# A helical minibinder against an S100 protein

The starting design is a small helical protein that lays its first and fourth helices against the target, an S100 protein.

Target: QVKMSPTQMESCMETVVNIFHQYSVRQDHFDKLSKKEMSQLVHKQFPNWLKEQKNPKAIEELFKQLDQDQDNQLSFGEFMVFICKLTIATHEHIHQEGDDGHAHHQH

Starting binder: SPRLSEDQILSKVRNAFKAATDAVNKANGGKGRARNFDEIDPSPENQEIVRAAFEKVLLGNPEEAKDPRLRLVALFVIAMAQYYLYWKRRRAQ

Binder helix 1 runs along target V81, C84 and I88, while helix 4 stretches from target E92 across M80 to V17 and H21. A binder loop reaches target F76. All structures and binding effects here are computed, and none has been measured. Throughout, the substituted residues are the binder's, and the partners they contact are the target's.

## Helix 4 and the loops

Step 1 makes two substitutions, F76->L and K88->D. Binder F76 rests on target M80 and I83, while K88 has no steady partner. Binding rises, per model, and this variant becomes the current lead. L76 now lies against target T87, and D88 sits near the like-charged D31. That charge pairing looks unhelpful, so the smaller leucine may fit better, though the two changes are not separated.

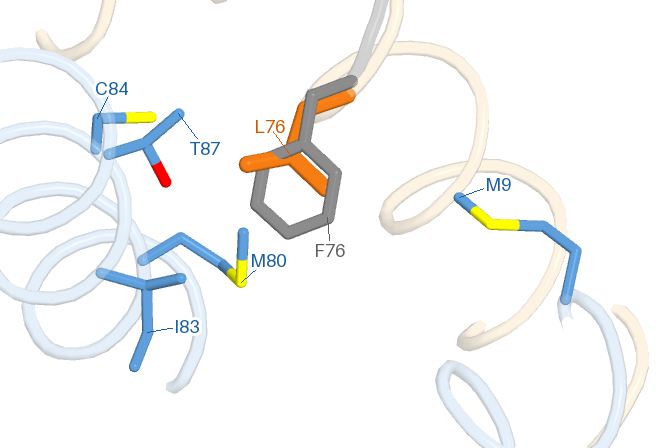
F76->L near target M80, I83 and T87, with the old side chain gray, the new one orange and target residues blue. In every panel, a dashed line is a polar contact in that particular model; the discussion ignores those that don't recur across predictions.

Step 2 combines Y83->M, whose tyrosine covers target M13 and E14, with D88->Q, whose aspartate neighbours D31. Together they yield a predicted binder equivalent to the current lead, which stays. M83 only grazes target E10, and Q88 brushes H21. Lost packing may offset any relief from repulsion.

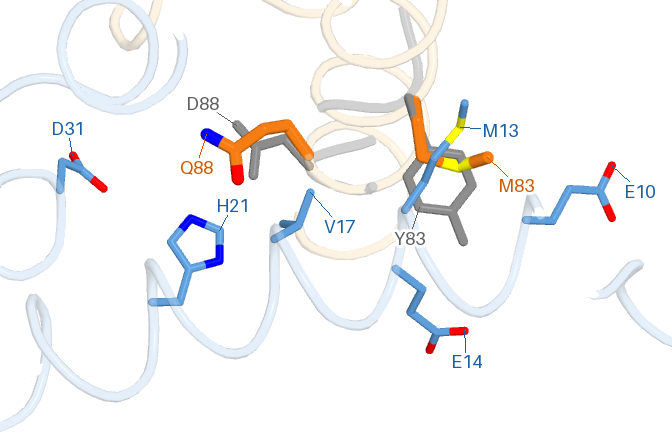
Y83->M and D88->Q with target E10, M13, E14, H21 and D31.

Step 3 is N36->W, at a loop residue that just reaches target K32. The model suggests affinity stays about where it was, so the substitution is not kept. The tryptophan leans on target F30 and K32, but covering this loop apparently adds little.

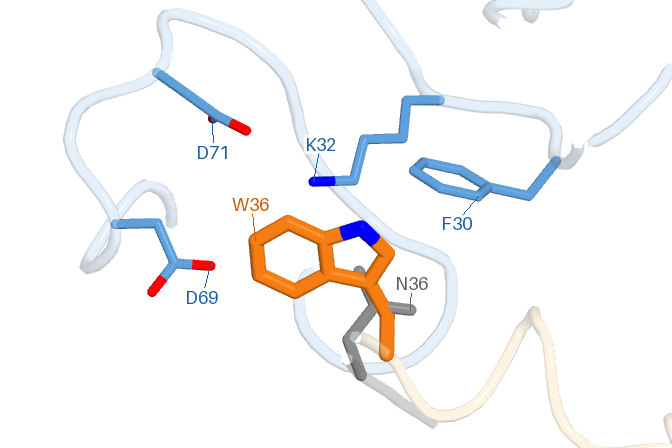
N36->W beside target F30 and K32.

Step 4 brings E6->P, F37->L and R69->E. Binder E6 and R69 form salt bridges with target K85 and E92 respectively, and F37 has no lasting contact. Under this variant, the predicted interaction is strongly disfavoured. Both bridges disappear: P6 meets target I88, and E69 hydrogen-bonds to H91 but faces the negative E92. L37 stays unengaged. Losing the charge pairs is the likely cost.

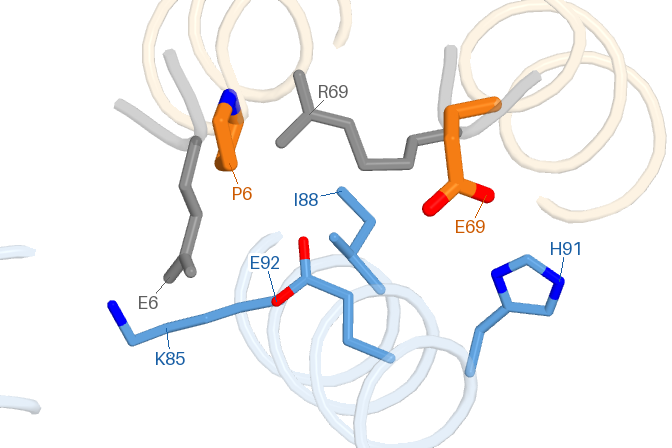
R69->E and E6->P with target K85, I88, H91 and E92.

## Helix 1 and the central patch

Step 5 makes E6->D, F17->H and M80->N. Binder E6 pairs with target K85, F17 covers G77 and M80, and the binder's own M80 nestles among target M13, V16, F76 and M80. This variant is predicted to be a much weaker binder, and it cannot be placed reliably on the target. Polar groups on a greasy surface are a plausible cause, since burying them costs hydrogen bonds to water.

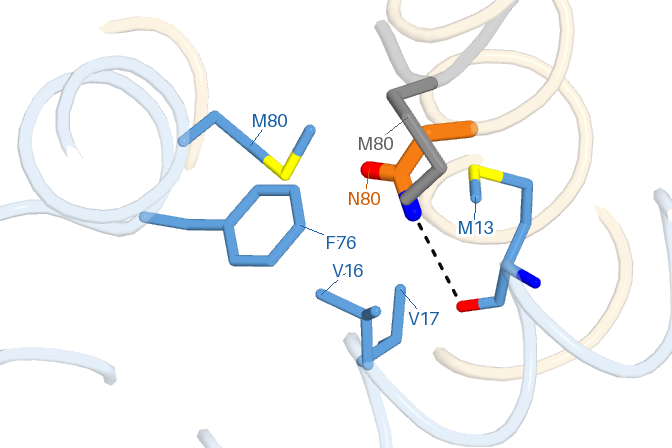
M80->N among target M13, V16, F76 and M80.

Step 6 is L10->K, replacing a leucine seated on target V81, C84 and K85. On this prediction, binding would be far weaker, with no trustworthy docked arrangement. Lysine presumably brings a charge into a hydrophobic site, next to the target's positive K85.

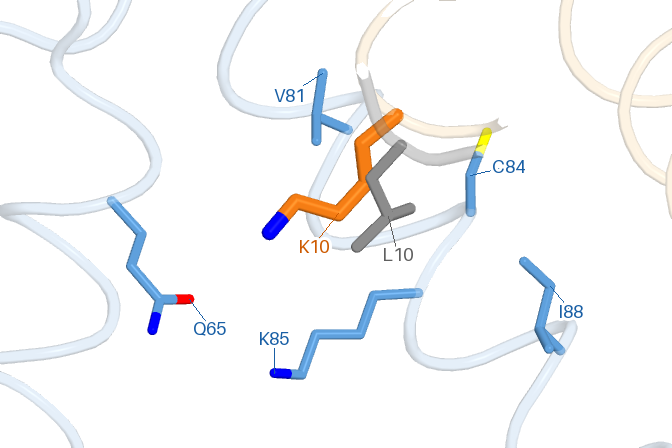
L10->K near target V81, C84 and K85.

Step 7 tries L10->F at that same site, with I9->V, whose isoleucine touches target I88. Binding drops sharply, per model. F10 keeps the leucine's partners and adds I88, but V9 loses its hold. Binder V13 also leaves target C84, and the E6 salt bridge breaks. The bulkier ring may displace the helix, although the shorter valine could share the blame.

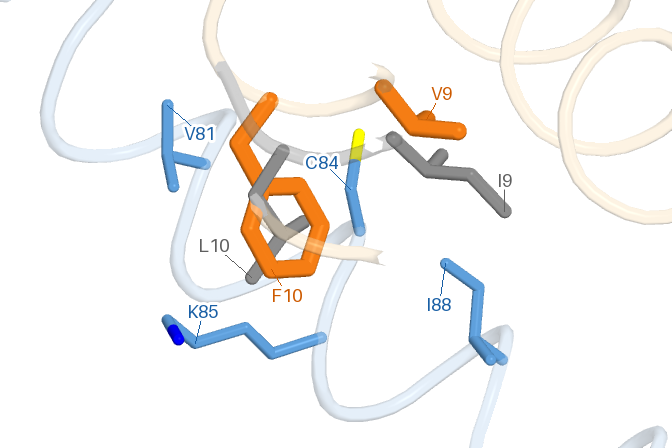
L10->F and I9->V with target V81, C84, K85 and I88.

Step 8 is V13->T, at a valine pressed against target C84. It yields a looser binder in the model. Threonine only skims target V81 and C84. Its shape is nearly that of valine, so the hydroxyl replacing a methyl is probably what this nonpolar spot dislikes.

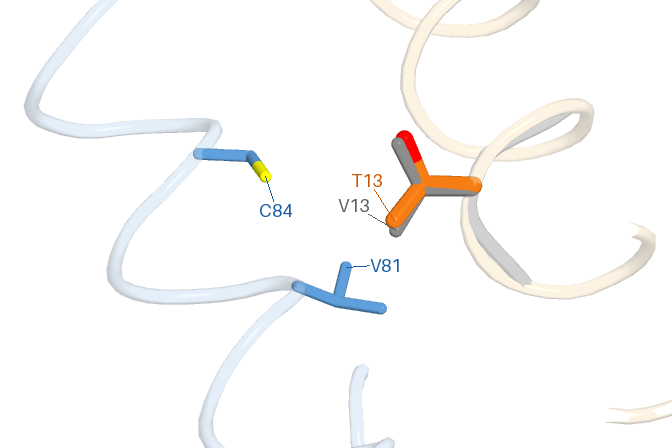
V13->T beside target V81 and C84.

Step 9 joins R14->N, L72->Q and Y84->W. Binder R14 hydrogen-bonds to the backbone of target Q65 and lies along Q68 and V81. L72 contacts target T87 and H91, while Y84 meets V17 and F76 and hydrogen-bonds to D31. The model puts affinity much lower than before. N14 retains only target Q68, Q72 only H91, and W84 settles on F20, H21 and F76. Both hydrogen bonds are gone, and any of the substitutions could be responsible.

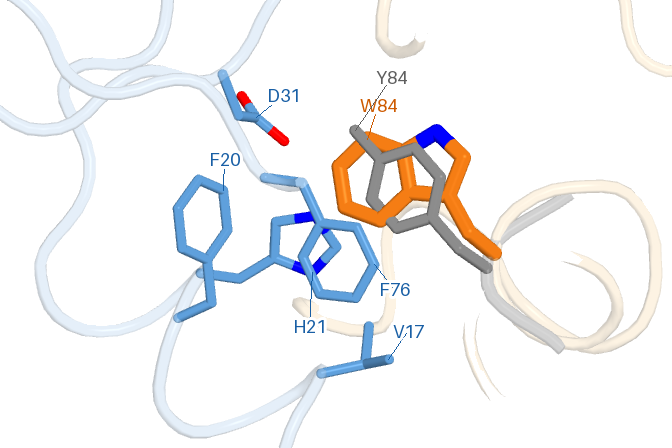
Y84->W with target V17, F20, H21, D31 and F76.

## The loop and the end of helix 4

Step 10 pairs F17->G, removing the ring over target G77 and M80, with D38->E, whose aspartate hydrogen-bonds to the backbone of F76. The predicted interaction is essentially unaffected, and the current lead stands. G17 touches nothing steadily, but E38 hydrogen-bonds to target S75 and the G77 backbone, and binder F37 moves onto target M80. The loop may be compensating for the missing ring.

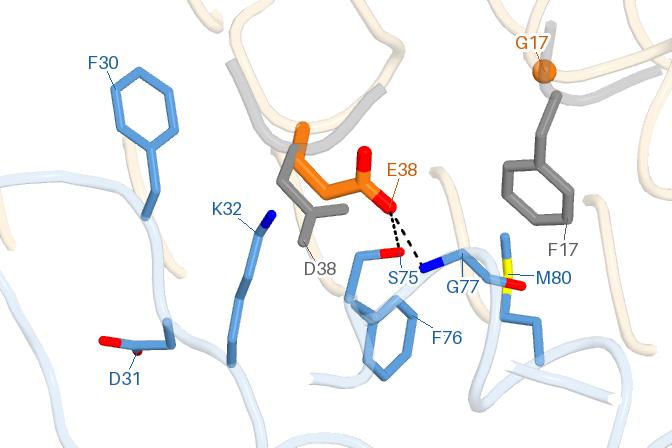
D38->E and F17->G with target S75, F76, G77 and M80.

Step 11 is W87->H, where the tryptophan spans target E14, V17 and N18. The variant is predicted to be about as effective a binder, and is not adopted. Histidine scarcely reaches target V17, suggesting that the large ring contributes little.

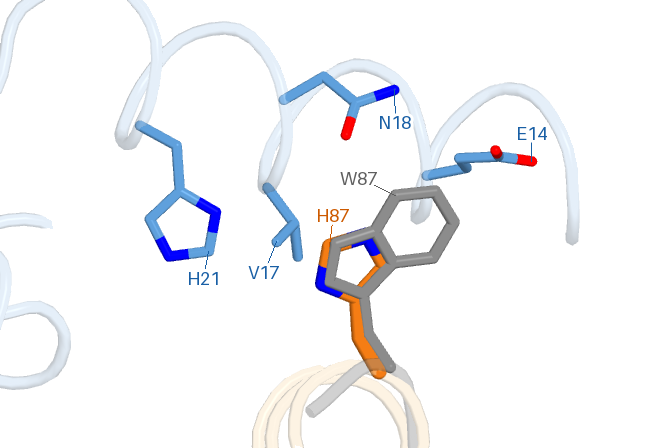
W87->H near target E14, V17 and N18.

Step 12 is F37->I, at the loop position without a consistent partner. On this prediction, binding would be no different, so the current lead is retained. Isoleucine finds target F76, but that contact seems to offer little net benefit.

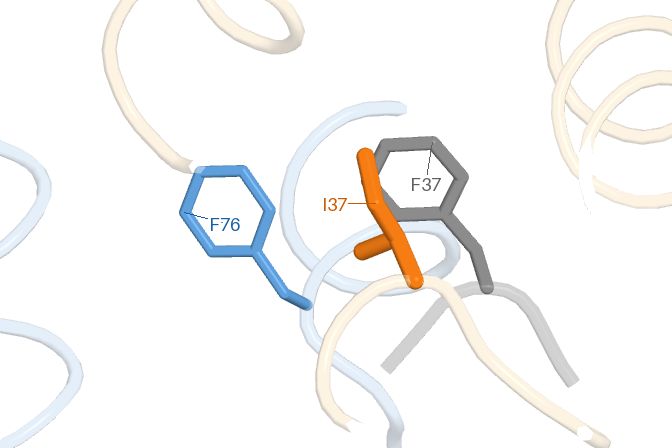
F37->I beside target F76.

Step 13 tries M80->L, Y83->M and W87->M. Binder M80 contacts target M13, V16, F76 and M80; Y83 covers M13 and E14; and W87 covers E14, V17 and N18. Binding rises, per model, and all three enter the current lead. L80 keeps target M13, V16 and M80, M83 adds V17, and M87 holds E14 and V17. Binder L76 now reaches target M13 too. Slimmer side chains may let the helices mesh more closely, though no single substitution can take the credit.

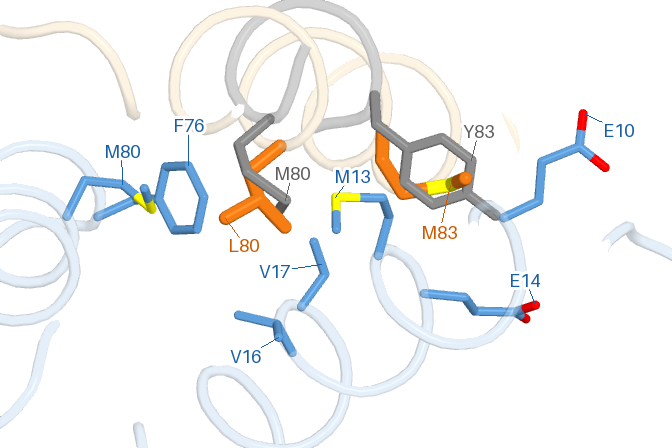
M80->L and Y83->M with target M13, E14, V16, V17 and M80.

Step 14 combines E6->I and D38->N. Binder E6 bridges to target K85 and touches I88, while D38 meets S75 and hydrogen-bonds to the F76 backbone. The pair yields a looser predicted binder. I6 keeps only target I88, and N38 shifts to F30 and the D31 backbone. The missing salt bridge is again a suspect, as is the rearranged loop.

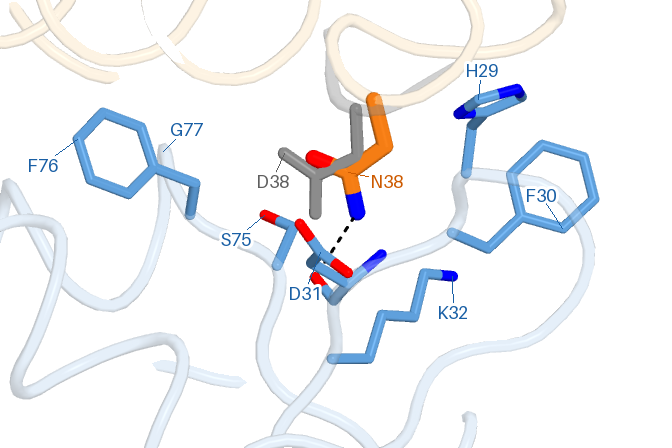
D38->N with target F30, D31, S75 and F76.

Step 15 is Y86->R, at a helix 4 position with no steady target contact. The model suggests higher affinity than before, and this becomes the current lead. The arginine has no steady partner either. Elsewhere, binder Y84 settles against target D31, and binder R91 no longer sits near the like-charged target R26, but the contacts do not clearly explain the gain.

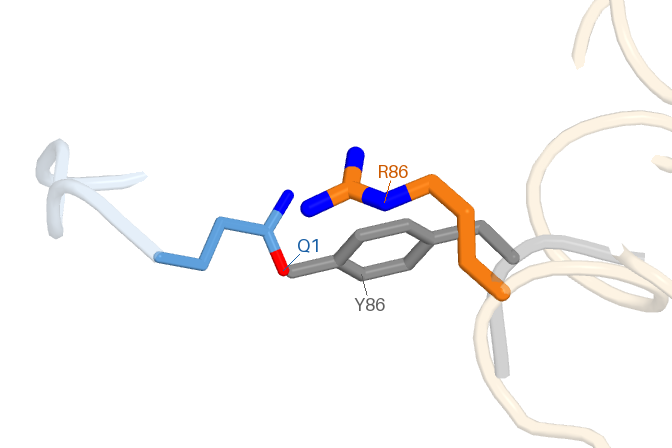
Y86->R with target Q1.

## Across both helices

Step 16 makes R14->N and L80->F. Binder R14 engages target Q65, Q68 and V81, and L80 sits on M13, V16 and M80. Under this variant, the modelled interaction is heavily disfavoured. N14 again keeps only target Q68. F80 adds target V17 and F76, but binder I9, L76 and M83 each lose a contact. The ring may crowd its neighbours, yet N14 also featured in the large drop at step 9.

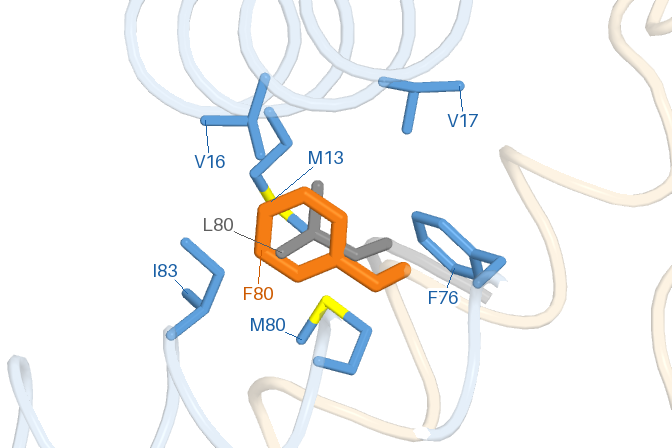
L80->F among target M13, V16, V17, F76 and M80.

Step 17 pairs I9->L, at the contact with target I88, and Y84->A, whose tyrosine touches V17, H21 and F76 and hydrogen-bonds to D31. The variant is a weaker binder by prediction. L9 still meets target I88, whereas A84 loses H21 and D31. The tyrosine is the likelier loss, and neither alanine nor tryptophan reproduces its hydrogen bond.

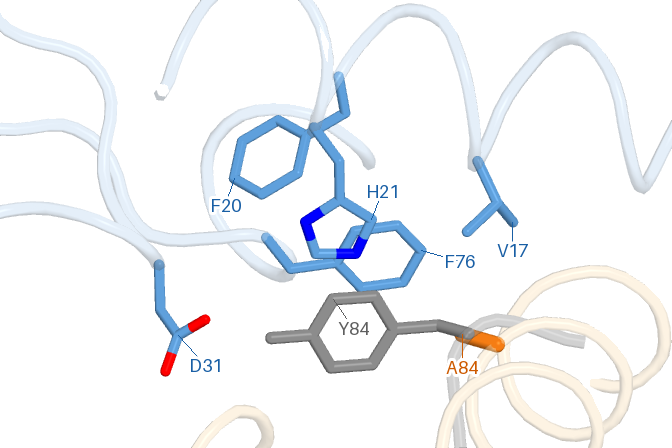
Y84->A with target V17, H21, D31 and F76.

Step 18 brings R14->Y, D38->S and V73->Y. Binder R14 holds target Q65, Q68 and V81, D38 lies near the like-charged D31, and V73 rests on C84 and I88. On this prediction, binding would be much weaker. Y14 loses the bond to target Q65, and Y73 leaves C84 for T87 while keeping I88. New backbone hydrogen bonds from S38 and Y73 do not make up the difference, perhaps because the rings disturb close packing.

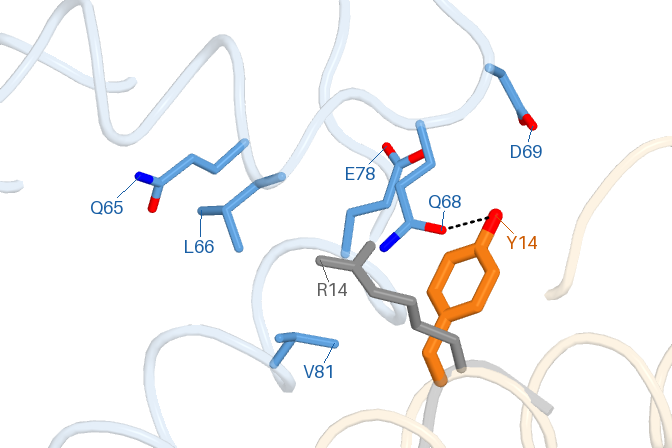
R14->Y near target Q65, Q68 and V81.

## The whole interface

The best design is the lead from step 15, carrying F76->L, M80->L, Y83->M, Y86->R, W87->M and K88->D. It is predicted to bind far better than the start, with a confidently modelled interface.

Final binder: SPRLSEDQILSKVRNAFKAATDAVNKANGGKGRARNFDEIDPSPENQEIVRAAFEKVLLGNPEEAKDPRLRLVALLVIALAQMYLRMDRRRAQ

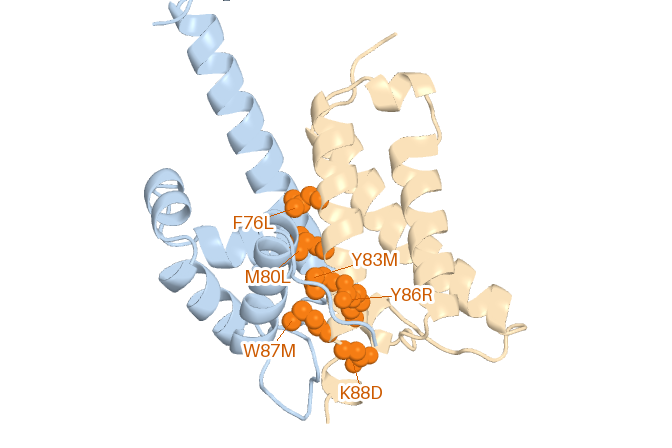
The final complex, with the target pale blue, the binder pale orange and side chains that differ from the start as orange spheres.

The predictions favor modestly sized hydrophobic side chains at the centre. Binder L10 and V13, over target V81 and C84, have the clearest support, with I9 and V73 packing alongside. Leucines at binder 76 and 80 and methionines at 83 and 87 suit the surface around target M13 and V17, although they arrive in groups.

Around that centre, the predictions favor keeping binder E6 and R69 opposite target K85 and E92, R14 reaching the Q65 backbone, and Y84 bonded to D31. Every variant altering these fares worse, though always alongside other substitutions. Arginine is preferred to tyrosine at binder 86 for unclear reasons, while positions 36, 37 and 87 tolerate change. The things to avoid are charged or polar groups at binder 10 and 13, probably also at 80, and possibly large rings at 10, 73 and 80, where touching more of the target comes with weaker predicted binding.